# Reading an antibody interface with a C2 domain-containing protein

The target is a C2 domain-containing protein from Percomorphaceae, possibly just one domain of it.

Target sequence: NQPSIPLISIHLKLSLATLKVFQLYAEGLYGDKWTQTDGSVQVKYGNQIKNTIIISNNNNPKWKETFEFGPISINMKDKLVFSVYDEDTYWNSDLLGKCSFDLHNGKVTDSCMFDYGTFFFSYIVDVMLI

Starting antibody Fv, with heavy (HC) and light (LC) chains each numbered sequentially: VH: EVQLVESGGGLVKPGGSLRLSCAASGYTFSKHLMHWVRQAPGKGLEWIGYISPRNGLAHYNEKFKTRFTISVDKAKNSAYLQMNSLRAEDTAVYYCTRLFDWKSRSTYWGQGTLVTVSS VL: DIQMTQSPSSLSASVGDRVTITCRASEDIDGDLAWYQQKPGKVPKLLIYDASKLQTGVPSRFSGTGSGTDYTLTISSLQPEDVATYFCQQDFSRSYTFGQGTKLEIK

In silico complex, binder last:
């Protein structure tokens, strides 16, 4: 007699997450002596890269963009990377600072401190079962 | 010319406390992070943490977070490292340093101050 | 924190030799790696930033390569003045972790 094998119909569950990045702002960005900073932020997660607009002549910019990264892997092994620039002419962007974060479920608000200012952000990760 | 000068090192018994100072000159103090790094005799470099003089907020290596505190006095262009509950393994030369930043592409180190923790 | 492991811990080589020092990060650091040189009795000096870019004033015999978790410092032809301890350092996260160092001596 063959023992009954439990027929577990395991549908492969692709567990995905979404990532929203928002409430992006900075304080105390320093540009040229004669003008304030023309600030922008690059936000990277895995292979996805998103950029804010440039806010000209403002050392304390508040960017209004909300970036959606998704679907992303539930293991969240990639880092969320911010690069803050002082945009110059057509040829030139000066990196003011770069920082990275491990993602956590739920909403996170945090900051990066650079020599040339402090950058603030929020993100939210929502996990979806498919 | 950028200069960083540490002071306040010396001999202290285990369990004791010591405050190190870093006097900075030759640059706008509030524009640059200040790091503390240590080096035990014959050993490698160990990053302790940094502080932003602009807002007074600090970030620490988790190893030191409970015993060490970094602070600044902008009026004196100075940073401080408060070390509590000292142990023999805290014996090291302590440096204040401006580590590499992307815009200036420069680094600056003080000459260090020796802390010896011994009975 | 991201841990940085250097290899070897020490090495001895002759003038003119090609010397290679490696650094492994515990996770991908996106090329955000610096190499420092510390001569005996001196403070550390930056050699390489951004994994491969040579700092101003550093001799061209020094070079850096690598990506992801694995990085290499190479001295193409060792000179007597290169006696030093070499450190890698990452600044990809908010912590600024150093490798344990590689002591380089002349035979």
């Amino acid at each position: 007699n063959q023992p009954s094998i439990p027929l577990i119909s395991i549908h492969l569950k692709l567990s995905l997450a979404t990532l929203k990045v928002f409430q992006l702002y900075a304080e105390g960005l320093y540009g040229d002596k004669w003008t304030q900073t023309d600030g922008s932020v690059q936000v990277k997660y895995g292979n996805q890269i998103k950029n804010t607009i440039i806010i000209s002549n403002n050392n304390n910019p508040k960017w209004k963009e909300t970036f959606e990264f998704g679907p992303i892997s539930i293991n969240m092994k990639d880092k969320l990377v911010f690069s803050v620039y002082d945009e110059d002419t057509y040829w030139n962007s000066d990196l003011l600072g770069k920082c990275s974060f491990d993602l956590h479920n739920g909403k996170v608000t945090d900051s990066c401190m650079f020599d040339y200012g402090t950058f603030f952000f929020s993100y939210i990760v929502d996990v979806m079962l498919i | 010319e950028v200069q960083l000068v540490e002071s306040g090192g010396g001999l202290v018994k285990p369990g004791g406390s010591l405050r190190l100072s870093c006097a900075a000159s030759g640059y706008t103090f509030s524009k640059h992070l200040m790091h503390w790094v240590r080096q035990a005799p014959g050993k490698g470099l160990e990053w302790i943490g940094y502080i932003s003089p602009r807002n007074g907020l600090a970030h620490y290596n988790e190893k030191f977070k409970t015993r060490f505190t970094i602070s600044v006095d902008k009026a004196k262009n100075s940073a401080y490292l408060q070390m509590n509950s000292l142990r023999a393994e805290d014996t090291a030369v302590y440096y204040c340093t401006r580590l590499f930043d992307w815009k200036s592409r420069s680094t600056y180190w003080g000459q260090g101050t020796l802390v010896t923790v011994s009975s | 924190d991201i841990q940085m492991t250097q290899s070897p811990s020490s090495l001895s080589a002759s003038v003119g030799d090609r010397v290679t020092i490696t650094c492994r990060a515990s996770e991908d650091i996106d090329g955000d790696l610096a190499w420092y040189q510390q001569k005996p009795g001196k403070v550390p000096k930056l050699l390489i930033y951004d994994a491969s870019k040579l700092q101003t004033g550093v001799p061209s015999r020094f070079s850096g390569t690598g990506s992801g978790t694995d990085y290499t410092l190479t001295i193409s032809s060792l000179q007597p003045e290169d006696v030093a301890t070499y450190f890698c350092q990452q600044d990809f996260s908010r912590s600024y972790t150093f490798g344990q160092g590689t002591k380089l001596e002349i035979k």

Nothing here was assayed: every structure and every effect on binding is a model's prediction.

## Around target Met113 and the charged contacts

Step 1. Is HC S52N with LC D32E affinity-enhancing, affinity-reducing or neutral?

Prediction: Strongly affinity-reducing. In the template, meaning the best design so far, HC Ser52 rests against target Met113 and LC Asp32 forms a salt bridge with target Lys98. The variant has no reliable docked structure. Both replacements are larger and may crowd their partners, but either could be responsible.

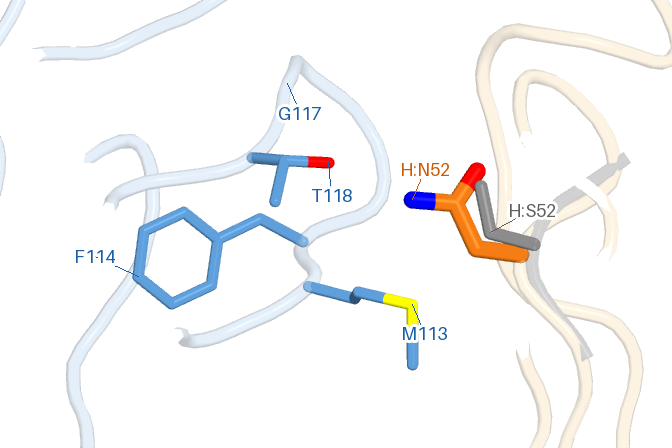
HC S52N overlaid on the template's pose near target Met113 and Phe114, with the old side chain gray, the new one orange and target residues blue. In every panel, a dashed line is a polar contact in that particular model; the text counts only contacts that most of the models share.

Step 2. Does binding go up, go down or stay flat after HC L57Y/K103L?

Prediction: Far down. HC Leu57 touches target Met113, while HC Lys103 pairs with target Asp86 and lies against Leu96 and Tyr116. Leucine cannot supply that positive charge, which may help explain why the model finds no dependable binding mode.

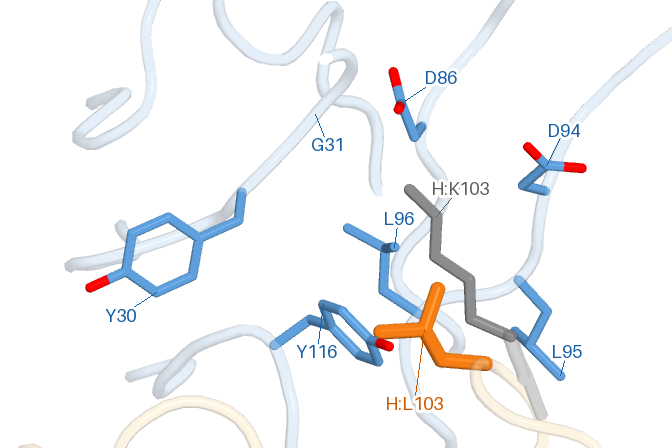
HC K103L overlaid on the template's pose among target Asp86, Asp94, Leu96 and Tyr116.

## LC CDR3 and the target strands

Step 3. Is HC H32M with LC F92P good or bad for binding?

Prediction: Very bad. HC His32 hydrogen-bonds to target Asp115. LC Phe92 nestles among target Lys79, Val81, Lys98 and Ser100, and its backbone hydrogen-bonds to Ser100. Methionine lacks histidine's polar ring, and proline removes an aromatic surface while constraining the backbone. Either might account for the uncertain docking.

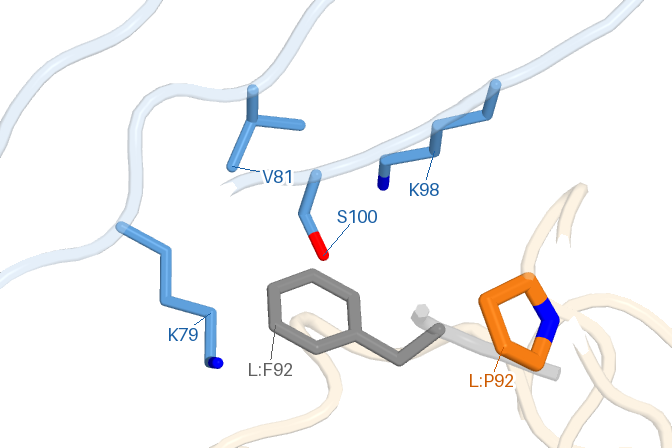
LC F92P beside target Lys79, Val81, Lys98 and Ser100.

Step 4. Does LC F92Y/S93Y enhance affinity, reduce it or leave it unchanged?

Prediction: Sharply reduced. LC Ser93 only grazes target Ser100, next to the well-seated LC Phe92. With adjacent tyrosines, the complex cannot be placed with confidence, perhaps because the loop has too little room for them.

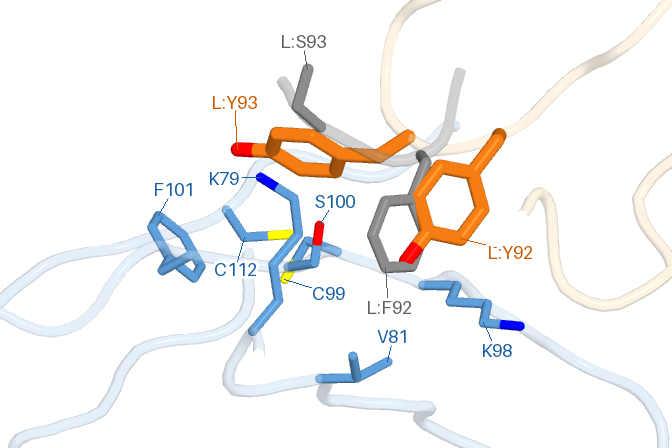
LC F92Y/S93Y near target Lys79, Val81, Lys98 and Ser100.

Step 5. Up, down or flat after HC K31S with LC R94Y?

Prediction: Steeply down, with no trustworthy pose. HC Lys31 merely brushes target Asp115 and Tyr116. LC Arg94 does much more: it lies on target Phe101, forms a salt bridge with Asp110 and hydrogen-bonds to the Ser111 backbone. Losing that arginine is the likelier cause.

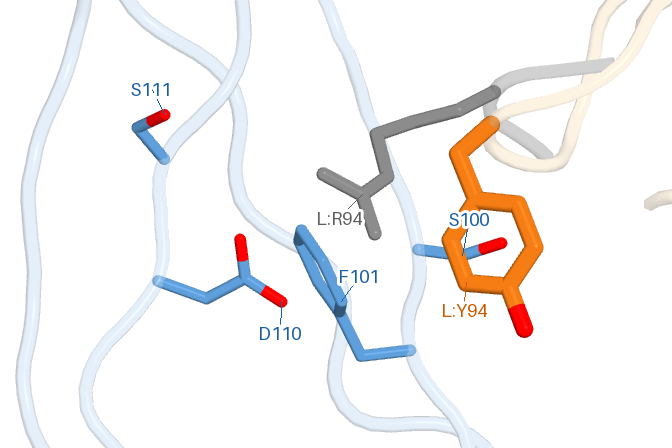
LC R94Y overlaid on the template's pose by target Phe101, Asp110 and Ser111.

Step 6. Good or bad for binding: HC Y50L with LC R94Y?

Prediction: Very bad, and the docking is unresolved. HC Tyr50 gives up the ring that sits against target Met113. This second failure with LC Tyr94 strengthens the suspicion that target Asp110 needs a positive partner, though neither step isolates the change.

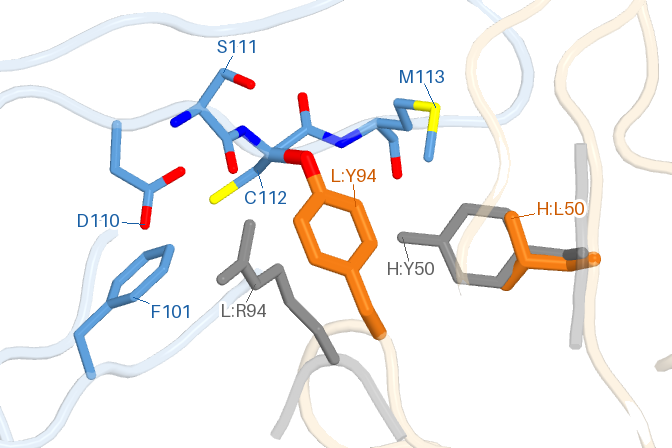
LC R94Y and HC Y50L near target Phe101, Asp110 and Met113.

Step 7. Is HC L57R with LC F92Y enhancing, reducing or neutral for affinity?

Prediction: Affinity-reducing. HC Arg57 still touches target Met113, as leucine did. LC Tyr92 keeps target Lys98 and Ser100 but loses Lys79, Val81 and the backbone hydrogen bonds. The added hydroxyl may sit poorly near greasy Val81 and shift the loop.

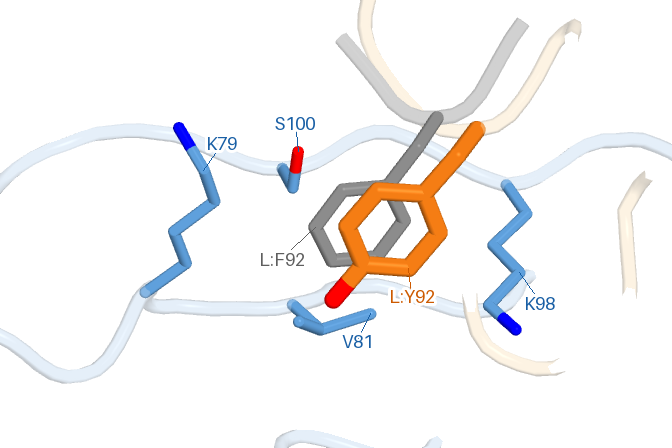
LC F92Y against target Lys79, Val81, Lys98 and Ser100.

## The CDR3 loops and their neighbors

Step 8. Will binding rise, fall or hold after HC D101S/W102Y?

Prediction: Up. HC Asp101 puts a negative charge beside target Asp115, whereas serine hydrogen-bonds to it. HC Tyr102 retains tryptophan's contact with target Leu95 and also reaches Lys98. Elsewhere, HC Arg54 picks up target Gly28 and HC Lys103 lets go of Leu96. Relief of charge repulsion is a plausible explanation, though the changes share the credit. Both enter the template.

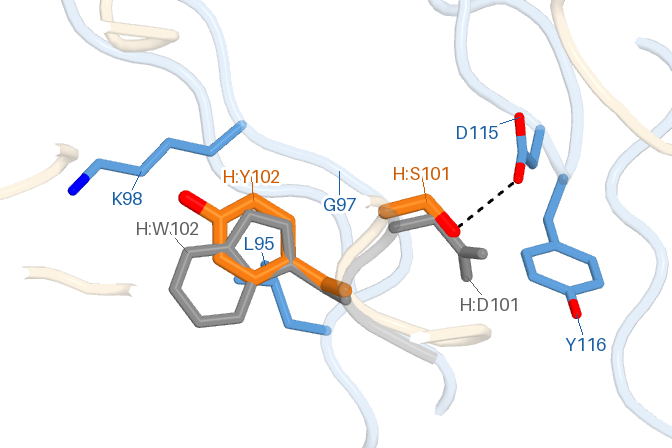
HC D101S/W102Y near target Leu95, Lys98 and Asp115.

Step 9. Is HC A58S with LC F92R good or bad for binding?

Prediction: Very bad, with no credible docked arrangement. HC Ala58 hardly meets target Met113, so suspicion falls on LC Phe92. Arginine would replace its ring with a positive charge close to target Lys79 and Lys98.

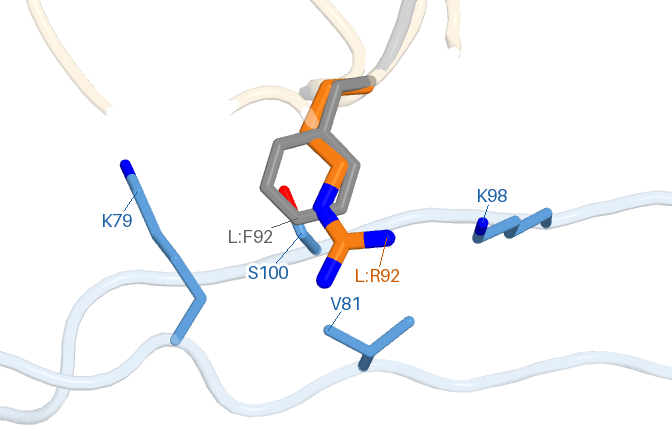
LC F92R overlaid on the template's pose near target Lys79, Val81 and Lys98.

Step 10. How does LC D30S/R94F classify: affinity-enhancing, affinity-reducing or neutral?

Prediction: Strongly affinity-reducing. The changes remove the charges that pair LC Asp30 with target Lys98 and LC Arg94 with target Asp110. The model cannot settle on a complex, suggesting that a ring near target Phe101 is poor compensation.

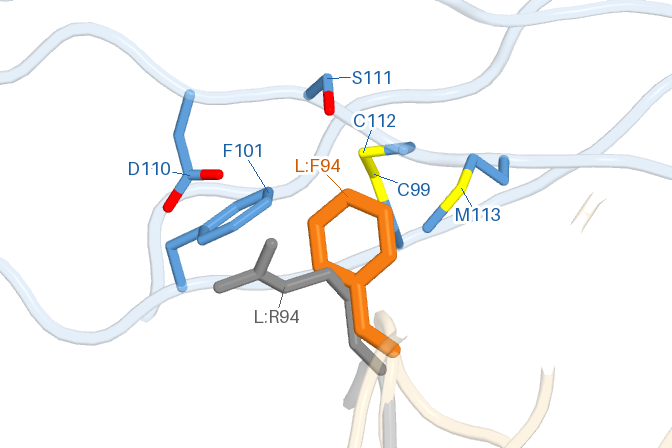
LC R94F overlaid on the template's pose by target Phe101, Asp110 and Ser111.

Step 11. Up, down or flat after HC S101T/K103Y?

Prediction: Far down. HC Thr101 preserves serine's hydrogen bond to target Asp115. In this template, HC Lys103 pairs with target Asp94; tyrosine forfeits that salt bridge, keeps Tyr116 and adds Gly31 and Leu96. HC Arg54 also leaves target Gly28. Together with step 2, this suggests that charge matters more than extra packing at HC position 103.

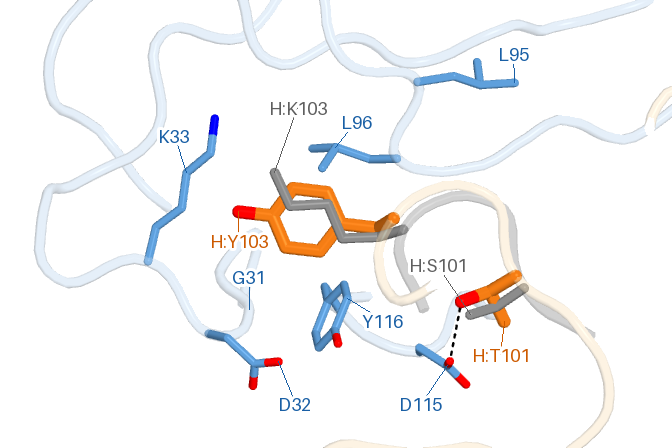
HC S101T/K103Y near target Gly31, Leu96, Asp115 and Tyr116.

## The edges of the interface

Step 12. Good or bad for binding: HC L33V/L57G?

Prediction: Neither good nor bad. HC Val33 loses leucine's packing on target Met113 and Phe114 but keeps the backbone hydrogen bond to Asp115. HC Gly57 scarcely reaches Met113, and HC Arg54 loses target Gly28. New contacts, HC His59 with target Met113 and HC His32 with target Tyr116, may compensate. The template stays as it is.

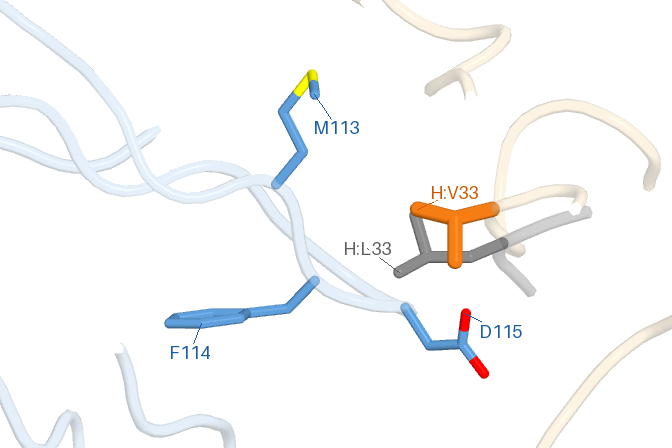
HC L33V beside target Met113, Phe114 and Asp115.

Step 13. Is HC A58S with LC S93T affinity-enhancing, affinity-reducing or neutral?

Prediction: Affinity-enhancing. HC Ser58 is as marginal to target Met113 as alanine was. LC position 93 goes from grazing target Ser100 to resting against Lys79, plausibly helped by threonine's extra methyl. HC Arg54 also trades target Gly28 for packing and a hydrogen bond with Tyr30, a shift the changed residues' contacts do not explain. Neither change is tested alone, and both join the template.

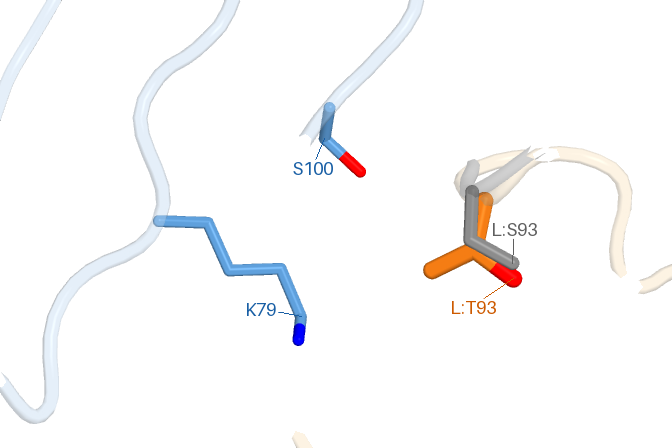
LC S93T near target Lys79 and Ser100.

Step 14. Does binding go up, go down or stay flat after HC H32N with LC E27K?

Prediction: Down. HC Asn32 loses histidine's hydrogen bond to target Asp115. LC Glu27 attracts target Lys79 and repels Asp102, and lysine simply reverses those relationships. HC Arg54 also slips from target Tyr30 back to Gly28. The lost hydrogen bonds may matter more than the charge swap.

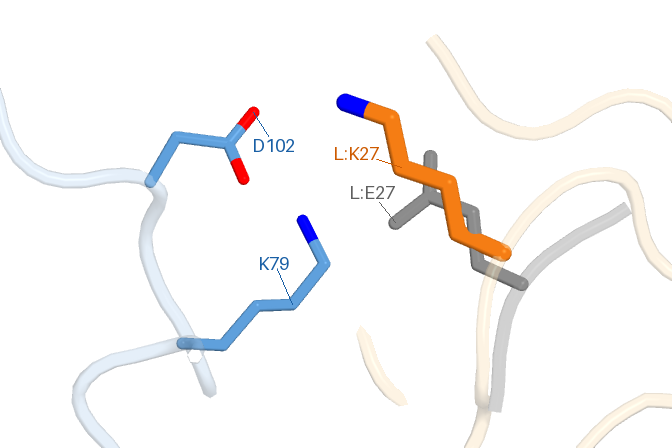
LC E27K near target Lys79 and Asp102.

Step 15. Is HC K31D/R54H good or bad for binding?

Prediction: Neither. HC Lys31 and Arg54 both touch target Tyr30 in the template. HC Asp31 instead lies against target Tyr116, with a hydrogen bond between their backbones, while HC His54 finds no lasting partner. Gain and loss appear to cancel, and the template is retained.

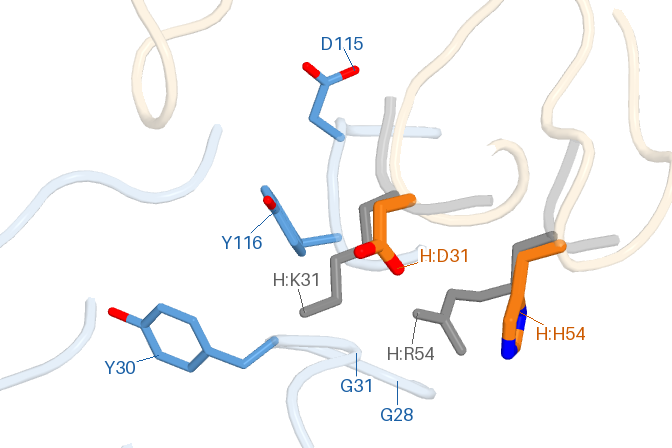
HC K31D/R54H near target Tyr30, Asp115 and Tyr116.

## What this target wants

The best design comes from step 13 and carries HC A58S/D101S/W102Y and LC S93T. It is predicted to bind far better than the start, with a confidently modelled interface.

Final sequence: VH: EVQLVESGGGLVKPGGSLRLSCAASGYTFSKHLMHWVRQAPGKGLEWIGYISPRNGLSHYNEKFKTRFTISVDKAKNSAYLQMNSLRAEDTAVYYCTRLFSYKSRSTYWGQGTLVTVSS VL: DIQMTQSPSSLSASVGDRVTITCRASEDIDGDLAWYQQKPGKVPKLLIYDASKLQTGVPSRFSGTGSGTDYTLTISSLQPEDVATYFCQQDFTRSYTFGQGTKLEIK

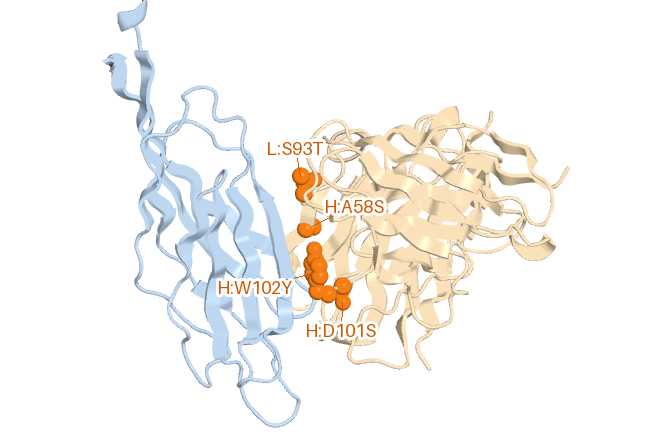
The final complex, with the target pale blue, the binder pale orange and side chains that differ from the start as orange spheres.

Every step pairs changes, so rules for single positions remain inferences. On the LC, the predictions favor phenylalanine at 92 against target Val81 and its neighbors, arginine at 94 for target Asp110, and aspartates at 30 and 32 for target Lys98. A compact threonine at 93 suits the spot beside target Lys79.

On the HC, they favor hydrogen-bonding partners for target Asp115, namely His32 and a small, uncharged Ser101. Tyr102 covers target Leu95, and Lys103 supplies a positive charge near target Asp86 and Asp94. HC Tyr50 and Ser52 are best kept against target Met113, while HC positions 33 and 57 tolerate smaller residues, and the rim near target Tyr30 allows some exchange.

The predictions argue against placing an acid at HC 101, replacing LC Phe92 even with tyrosine, or trading the salt bridges of HC Lys103 and LC Arg94 for hydrophobic bulk.